Redesigning a minibinder against a DUF1801 domain-containing protein

The target is a DUF1801 domain-containing protein from Flavobacteriaceae.

Target sequence: MVNHQSKIYEQLLKISDEQKQQDCFTLLDLMAEITGEEPKLWHGQMIGFGSYSYKYNSGREGEWFLTGFCPRKNNLVIYIVAGFKAYDEILADFGVYKTGSSCLYINALKDIKMDKLKLLIEKSVQHMRTKYNIKV

Starting binder sequence: QRILELAEEHLEELENESDDGIEHGVPMIPILFFADVDIYLENSDDEEQSAYIQEKMSEIQALFEELKTAKGDKKAAIIKEIKEELREIYAAQ

Structure prediction before any mutation:
């Protein structure tokens, strides 16, 4: 793999919507701060931070990121890998969003409570690190 | 497509897992698949097909949430349904 940060910056700088571009750099800084990890490109488009390893009973292994985001044409996707089941109180009065399985969809960071977003990411990352015995 | 095959391989692994293994690949599979389908939808001008695919994606998201706590026969039934829905999305493209 080539330098991930250089390629990530190149992709983000191509975003023509200035608000979306700024939101992406805000997310980049926030997730690096929370995880203490450098960003990596996953599958050419997802910006992921940290990793955990998994192993199926068959012996098949893999890795996945602890958290991340991806700018999309019409929204931003934030990856809350631990899911949303335990975080209903954080999501109360969170702002304008939709959730899928481990995916948080927003239009812009101004539409949500940033302190709650930070807490959501922190709790999800902590959960995954505890579950997979990852040292910080 | 390659992402569909990867998703089905992980679903096969989950089908053979004990209940403790369910969380391993569950967040990864929808994230990967949705990313691939999102790119397809961004480049599509077929609004009826796009709406169909988006509805199917919503159904799959709900199934993945149910899968996180499913056990035994319920787990197997949910995995089977996810595979069928994924294949329908692929066939619609």
């Amino acid at each position: 793999m080539v330098n991930h940060q250089s390629k990530i910056y190149e992709q983000l700088l191509k975003i023509s919507d200035e608000q979306k571009q700024q939101d992406c750099f805000t997310l980049l800084d926030l997730m690096a701060e929370i995880t203490g990890e450098e960003p990596k490109l996953w599958h050419g488009q997802m910006i992921g931070f940290g990793s955990y390893s998994y192993k199926y009973n068959s012996g098949r292994e893999g890795e996945w990121f602890l958290t991340g985001f991806c700018p999309r044409k019409n929204n931003l996707v934030i990856y809350i890998v631990a899911g949303f089941k335990a975080y209903d109180e954080i999501l109360a009065d969170f702002g304008v969003y939709k959730t899928g399985s481990s995916c948080l969809y927003i239009n812009a960071l101004k539409d949500i409570k940033m302190d709650k977003l930070k807490l959501l990411i922190e709790k999800s990352v902590q959960h995954m690190r505890t579950k997979y015995n990852i040292k910080v | 497509q390659r992402i569909l095959e990867l998703a089905e391989e992980h679903l096969e692994e989950l089908e053979n897992e004990s209940d403790d293994g369910i969380e391993h690949g569950v967040p990864m599979i929808p994230i990967l698949f949705f990313a691939d389908v999102d790119i397809y939808l961004e480049n599509s001008d077929d609004e009826e097909q796009s709406a169909y695919i988006q509805e199917k994606m919503s159904e799959i998201q709900a199934l993945f949430e149910e899968l996180k706590t499913a056990k035994g026969d319920k787990k197997a039934a949910i995995i089977k349904e996810i595979k069928e829905e994924l294949r329908e999305i692929y066939a619609a493209q």

Every structure and every effect on binding described here is a computational prediction, not a measurement.

The first mutant changes the binder from E to D at position 17 and E to A at position 42. E17, in a loop, rests against target Y56 and N57 and hydrogen bonds to the N57 backbone. E42, in helix 2, forms a salt bridge with target R72 and a hydrogen bond to the K73 backbone. With these replacements, the binder is predicted to bind far less avidly. No reliable pose emerges, so neither can be singled out. The starting design remains the current lead.

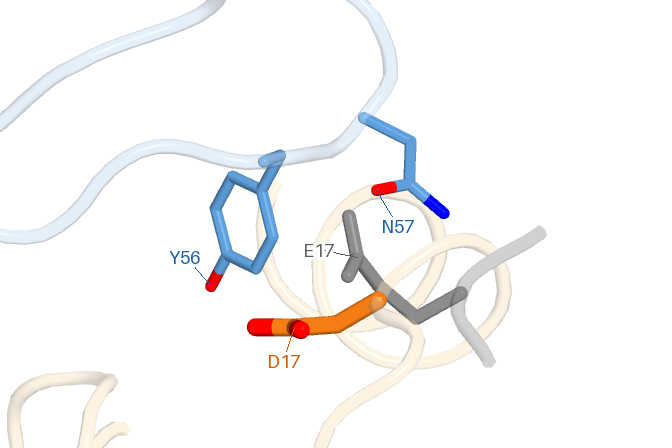
E to D at position 17, laid onto the earlier pose, with the old side chain gray, the new one orange and target Y56 and N57 blue. In every panel, a dashed line is a polar contact in that particular model; the discussion ignores those that don't recur across predictions.

The second mutant has E to Q at position 13 and F to I at position 34. E13, in helix 1, contacts target Y56 and R60 and hydrogen bonds to S58, while F34, in helix 2, grazes target C103 and Y105. As I read the prediction, this is a large loss for binding. The binder's placement becomes uncertain, perhaps because it loses a charge near R60 or a ring that supports its fold.

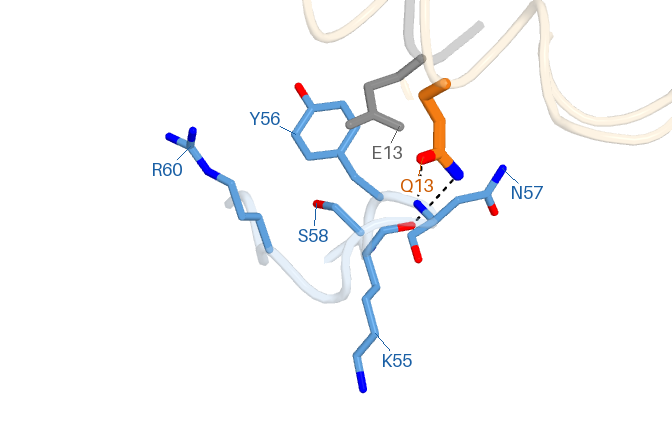
E to Q at position 13, with target K55, Y56, N57, S58 and R60.

Next come I to Y at position 31 and T to Y at position 69. I31, in helix 2, nestles against target W64, Y79 and S102, and T69, in helix 3, brushes target K85. The expected effect on affinity is strongly detrimental. There is no trustworthy complex to inspect, but tyrosine may be too bulky for the space isoleucine fills.

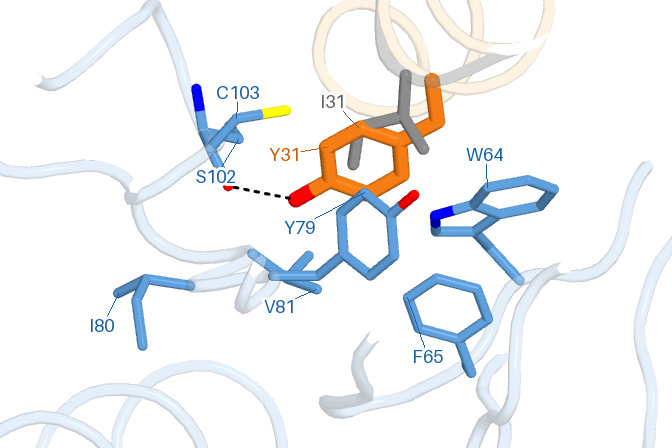
I to Y at position 31, with target W64, F65, Y79, I80, V81, S102 and C103.

Another mutant combines N to E at position 16 with E to N at position 17. N16, in helix 1, only skims target N57, which E17 holds by its backbone. What this swap does, basically, is sharply reduce predicted binding. The charge moves by just one residue, and without a dependable pose the cause stays open.

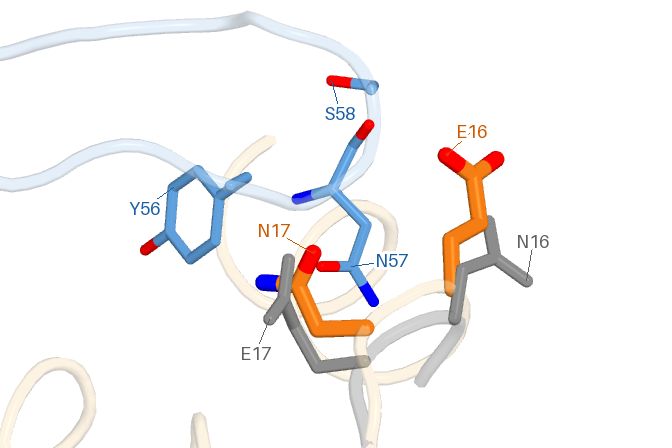
N to E at position 16 and E to N at position 17, laid onto the earlier pose, with target Y56, N57 and S58.

The fifth mutant pairs E to L at position 17, beside target Y56 and N57, with Q to L at position 61. Q61, in helix 3, lies against target G100 and hydrogen bonds to Y105. The prediction marks the pair as severely affinity-reducing. No clear binding arrangement appears. Leucine side chains cannot form hydrogen bonds, which may matter at either site.

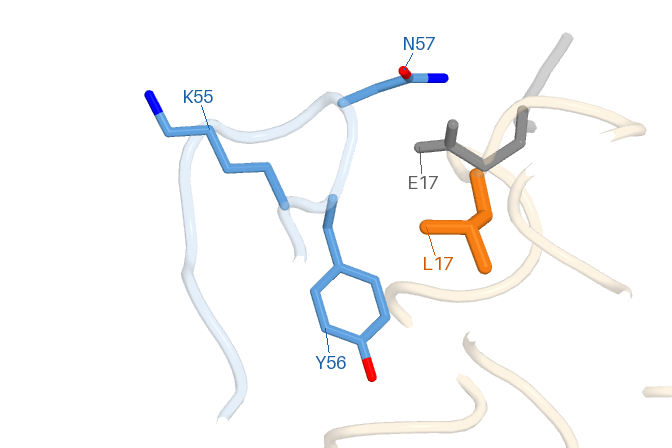
E to L at position 17, with target K55, Y56 and N57.

Now consider M to E at position 28 and K to I at position 68. M28, in helix 2, leans on target Y54 and W64, while K68, in helix 3, lightly touches target G83, S101 and S102. Built from the current lead, this mutant is modelled as the weaker binder. E28 still meets both rings and hydrogen bonds to Y54, but I68 has no lasting contact and binder H10 loses its packing against target Y56. Burying a charge among aromatic rings may cost more than the new bond repays.

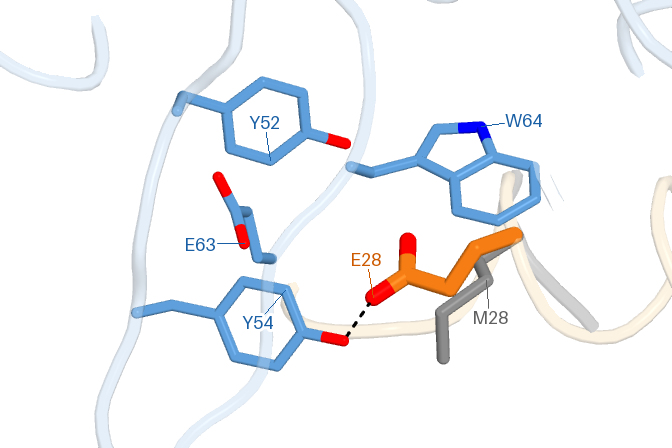
M to E at position 28, with target Y52, Y54, E63 and W64.

The seventh mutant has E to S at position 17 and K to Q at position 68, altering the hold on target Y56 and N57 and the light touch around target S101. With these replacements, the model suggests, the binder may well bind much as before. S17 merely grazes N57, and Q68 skims target A82, G83 and S101. Backbone hydrogen bonds appear from binder H24 and G25 to target Y132 and Y56, and binder I31 reaches target F65, possibly compensating. E17 therefore seems replaceable in some settings, though the starting design stays the current lead.

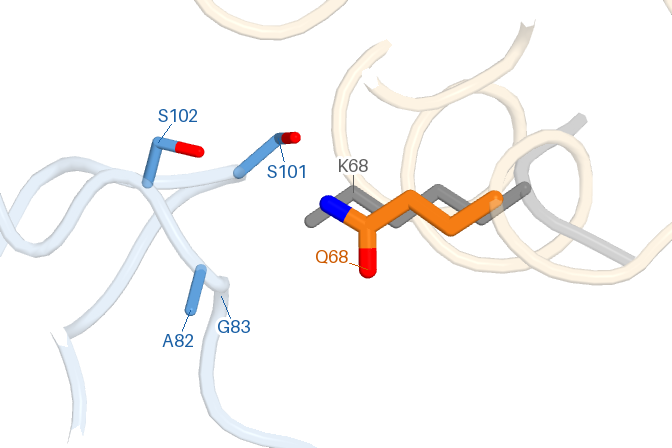
K to Q at position 68, with target A82, G83, S101 and S102.

The next mutant reverses two charges, with E to K at position 9 and E to R at position 42. E9, in helix 1, forms a salt bridge with target R60, as E42 does with target R72. The way I see it, this is a heavy loss for predicted binding. The binder finds no settled position, plausibly because positive side chains now face the target's arginines.

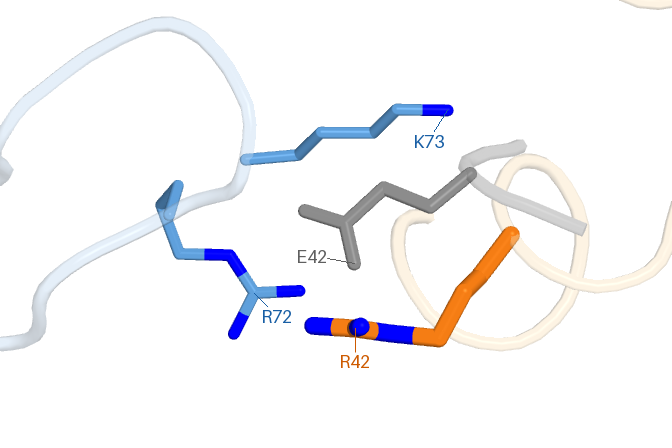
E to R at position 42, laid onto the earlier pose, with target R72 and K73.

The ninth mutant carries L to Y at position 32 and Q to M at position 61. L32, in helix 2, sits against target H43 and W64, and Q61 hydrogen bonds to target Y105. The computed effect on affinity is highly detrimental. The pose is unreliable, so crowding near W64 and loss of the glutamine's bond are only candidate explanations.

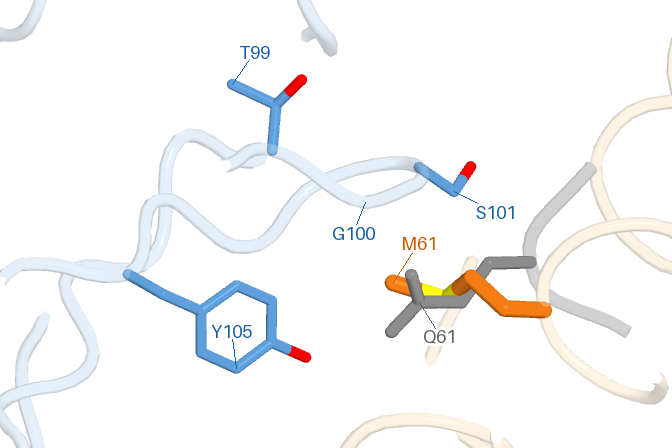
Q to M at position 61, with target T99, G100, S101 and Y105.

Next are A to Y at position 35 and E to N at position 65. A35, in helix 2, scarcely reaches target Q45 and R72, and E65, in helix 3, brushes target S101. What the pair does, basically, is boost predicted binding. Y35 spreads across target H43, Q45, M46 and C70 and hydrogen bonds to the Q45 backbone, while its own backbone bonds to R72. N65 settles against target S101 and binder K68 bonds to that serine's backbone, although binder E23 lets go of target K131. The tyrosine probably fills unused space, but either replacement may contribute. Both enter the current lead.

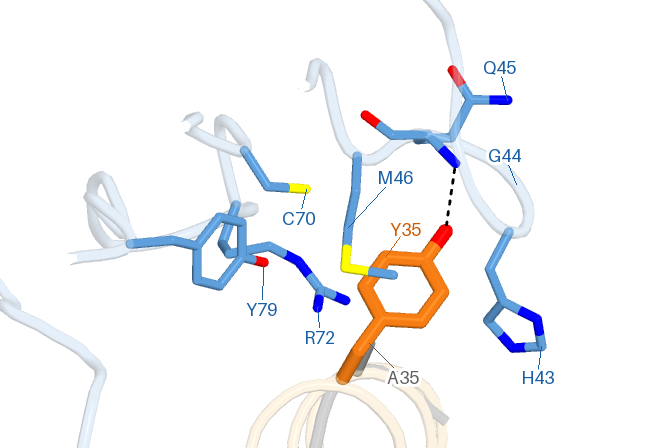
A to Y at position 35, with target H43, G44, Q45, M46, C70, R72 and Y79.

On that background come L to M at position 32 and E to D at position 42. L32 touches target H43 and W64, and E42 engages target R72 and K73. The computed annotation is strongly affinity-reducing. Although both replacements are conservative, no credible pose results. Aspartate may be too short, or methionine may fit less snugly than branched leucine.

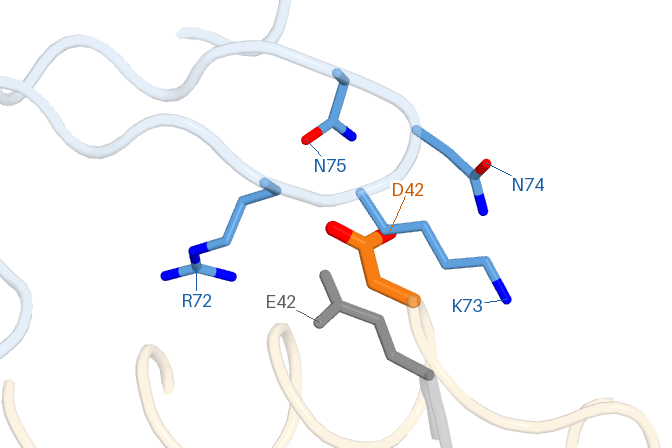
E to D at position 42, with target R72, K73, N74 and N75.

The twelfth mutant alters helix 2 with H to L at position 24 and P to N at position 27. In the current lead, H24 has no consistent target contact and P27 rests on target V81. This mutant is predicted to be the weaker binder of the two. L24 meets target Y52, Y54 and Y132, and N27 hydrogen bonds with target V81 and S102. In helix 3, however, Q61 loses its bonds to target G100 and Y105, and N65 its packing against target S101. Those losses may outweigh the local gains.

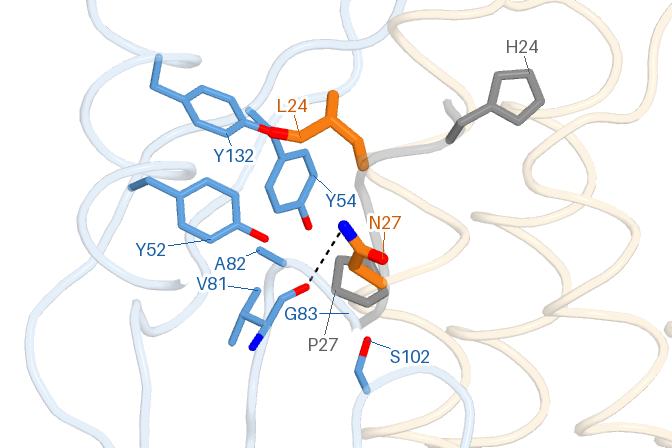
H to L at position 24 and P to N at position 27, the old binder laid onto the new pose, with target Y52, Y54, V81, A82, G83, S102 and Y132.

Another mutant joins P to N at position 27 with D to E at position 38, also in helix 2. P27 contacts target V81, while D38 only just reaches target R72. With these replacements, the binder is expected to bind more avidly. N27 hydrogen bonds to the V81 backbone and, through its own backbone, to target S102. E38 forms a salt bridge with R72 and a hydrogen bond to target Y105, and binder H24 now bonds to target Y52. Glutamate's extra reach probably helps, though it is never tested alone. This mutant becomes the current lead.

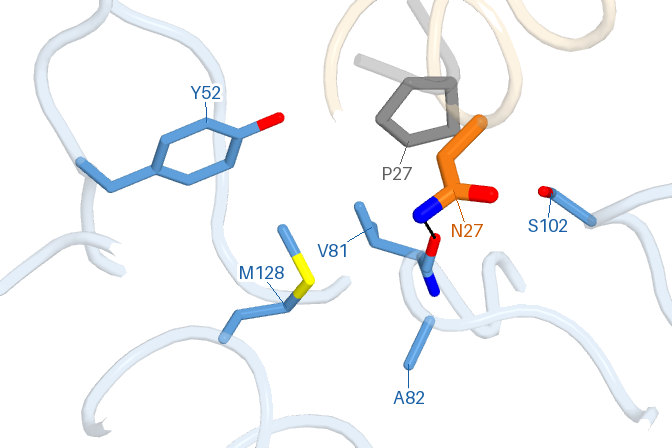
P to N at position 27, with target Y52, V81, A82, S102 and M128.

The fourteenth mutant has R to I at position 2 and G to H at position 25. R2, in helix 1, has no stable partner on the target, and G25, in helix 2, grazes target Y56. I read the prediction as a loss for binding. I2 remains unengaged, while H25 lies against target Y54 and Y56 and hydrogen bonds to the latter. Binder E23 leaves target H127, and binder H24 trades its bond to target Y52 for one to Y132. The added bulk may nudge the helix out of position.

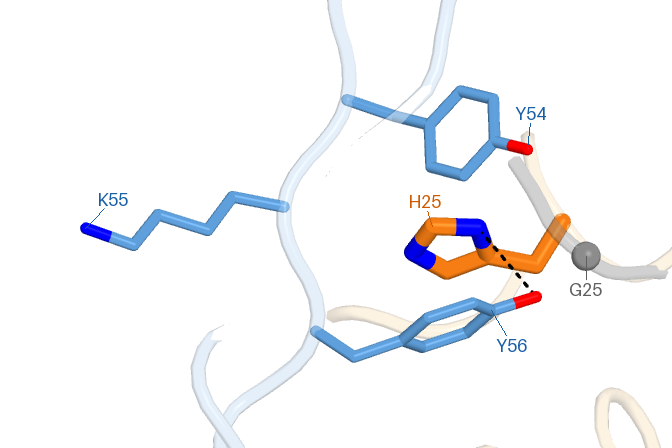
G to H at position 25, with target Y54, K55 and Y56.

Then come E to D at position 9 and P to A at position 30. E9 has its salt bridge with target R60, and P30, in helix 2, presses on target S101. The expected effect on affinity is beneficial. Both new residues touch those partners only faintly, so their own contacts do not explain it. Removing proline may relax the helix: binder N27, M28 and I31 gain packing against target S102, Y54 and F65, respectively, although binder E23 loses target H127 and K131. Both replacements join the current lead.

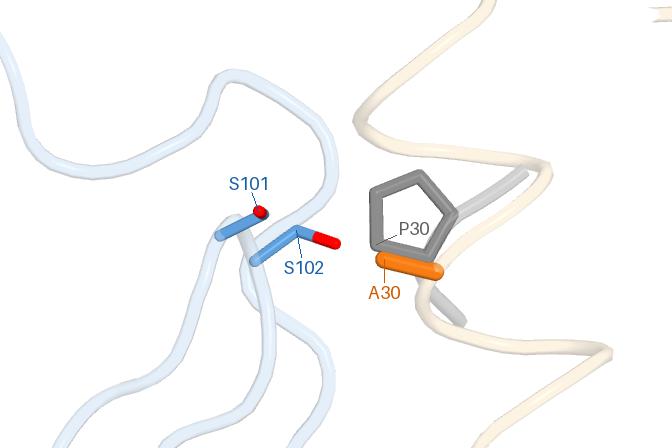
P to A at position 30, with target S101 and S102.

The sixteenth mutant carries N to Q at position 27 and I to V at position 39. N27 hydrogen bonds with target V81 and S102, and I39, in helix 2, skims target Q45 and R72. What this does, in the model, is greatly reduce binding. Q27 bonds to the backbone of target A82 instead, V39 brushes only R72, and binder I31 loses target F65. The longer amide may be out of register with the target backbone.

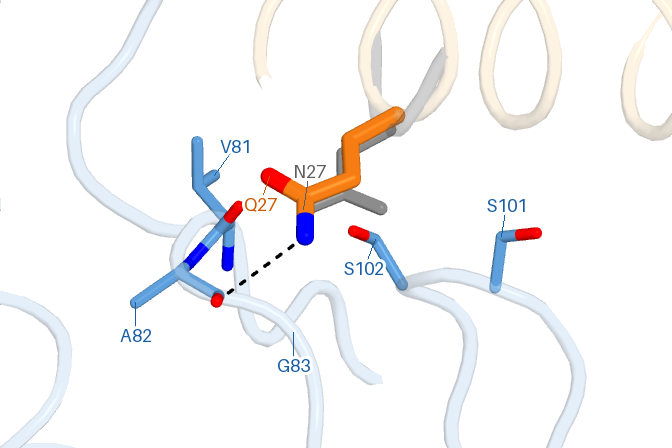
N to Q at position 27, with target V81, A82, G83, S101 and S102.

Now take H to L at position 24 and Q to N at position 61. H24 sits among target Y52, Y54 and Y132, bonding to Y52, while Q61 touches target G100 and bonds to S101. The predicted annotation is roughly affinity-neutral. L24 lies against target M128, K131 and Y132, and N61 keeps G100 and bonds to the S101 backbone. One set of contacts seems to substitute for another, and the current lead is unchanged.

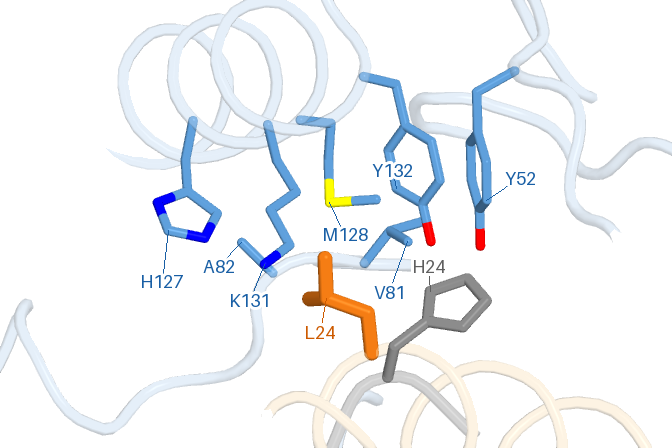
H to L at position 24, with target Y52, V81, A82, H127, M128, K131 and Y132.

The next mutant has S to I at position 18 and E to D at position 23. S18, in a loop, lightly touches target N57, and E23, in helix 2, now forms a salt bridge with target K85. Compared with the current lead, it is computed to be the weaker binder. Neither new residue holds a target contact. The shorter acid may fall short of K85, or isoleucine may suit the loop poorly.

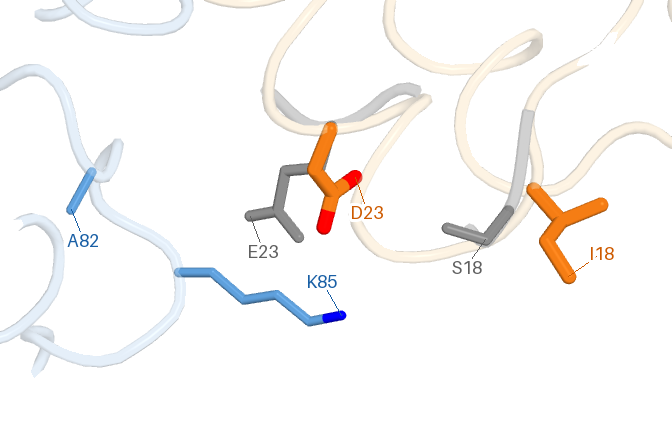
S to I at position 18 and E to D at position 23, with target A82 and K85.

Another mutant combines N to Q at position 27 with E to K at position 38. N27 bonds with target V81 and S102, and E38 with target R72 and Y105. With these replacements, the binder is predicted to bind far less avidly. Q27 still touches S102 and K38 touches Y105, but the hydrogen bonds and salt bridge at these positions vanish. Lysine is probably repelled by R72, and glutamine may again be too long.

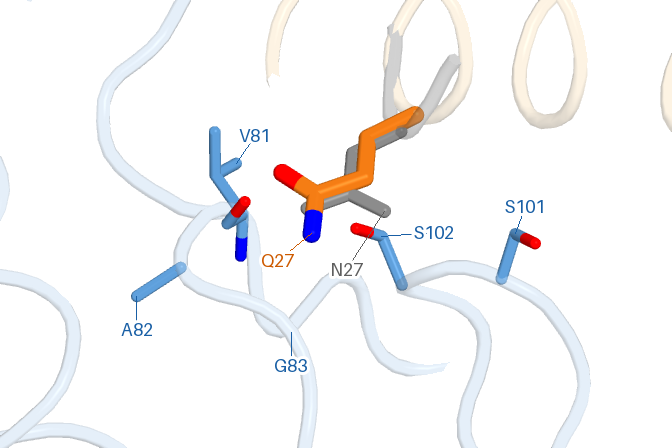
N to Q at position 27, with target V81, A82, G83, S101 and S102.

The best design overall is the fifteenth mutant, which differs from the start by carrying D9, N27, A30, Y35, E38 and N65. It is predicted to bind far better than the starting design, and its interface is modelled with confidence.

Final binder sequence: QRILELAEDHLEELENESDDGIEHGVNMIAILFFYDVEIYLENSDDEEQSAYIQEKMSEIQALFNELKTAKGDKKAAIIKEIKEELREIYAAQ

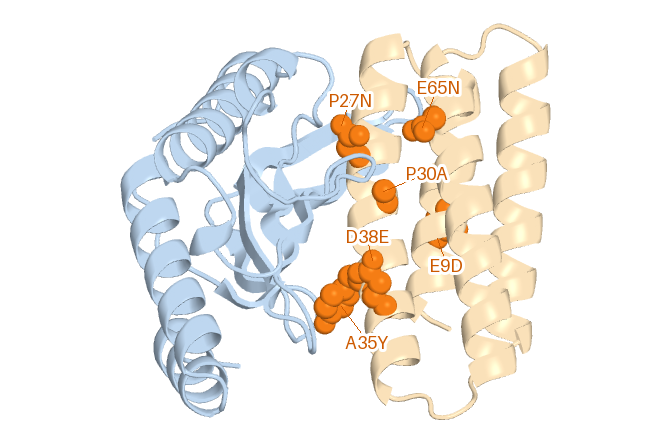
The whole final complex, with the target pale blue, the binder pale orange and side chains that differ from the start as orange spheres.

The predictions favor an interface carried by binder helix 2. At its center, hydrophobic M28, I31 and L32 cover target W64 and its aromatic neighbors, and a large aromatic residue at position 35 reaches target H43, Q45, M46 and C70. Around them, the favored pattern is a short amide at 27 for the target V81 backbone, alanine at 30, and long acidic side chains at 23, 38 and 42 for target K85, R72 and K73. On the flanks, binder H10, E13 and E17 hold the target stretch from Y54 to R60, while an amide at 61 meets target G100 and S101. Position 24 appears able to take histidine or leucine, depending on context.

The predictions disfavor positive charges facing the target's arginines, shortened acids at binder positions 23 and 42, a charge at 28, replacing leucine at 32, and bulkier side chains at 25, 27 or 31. Since every mutant carries two replacements, each of these preferences is an inference from paired changes.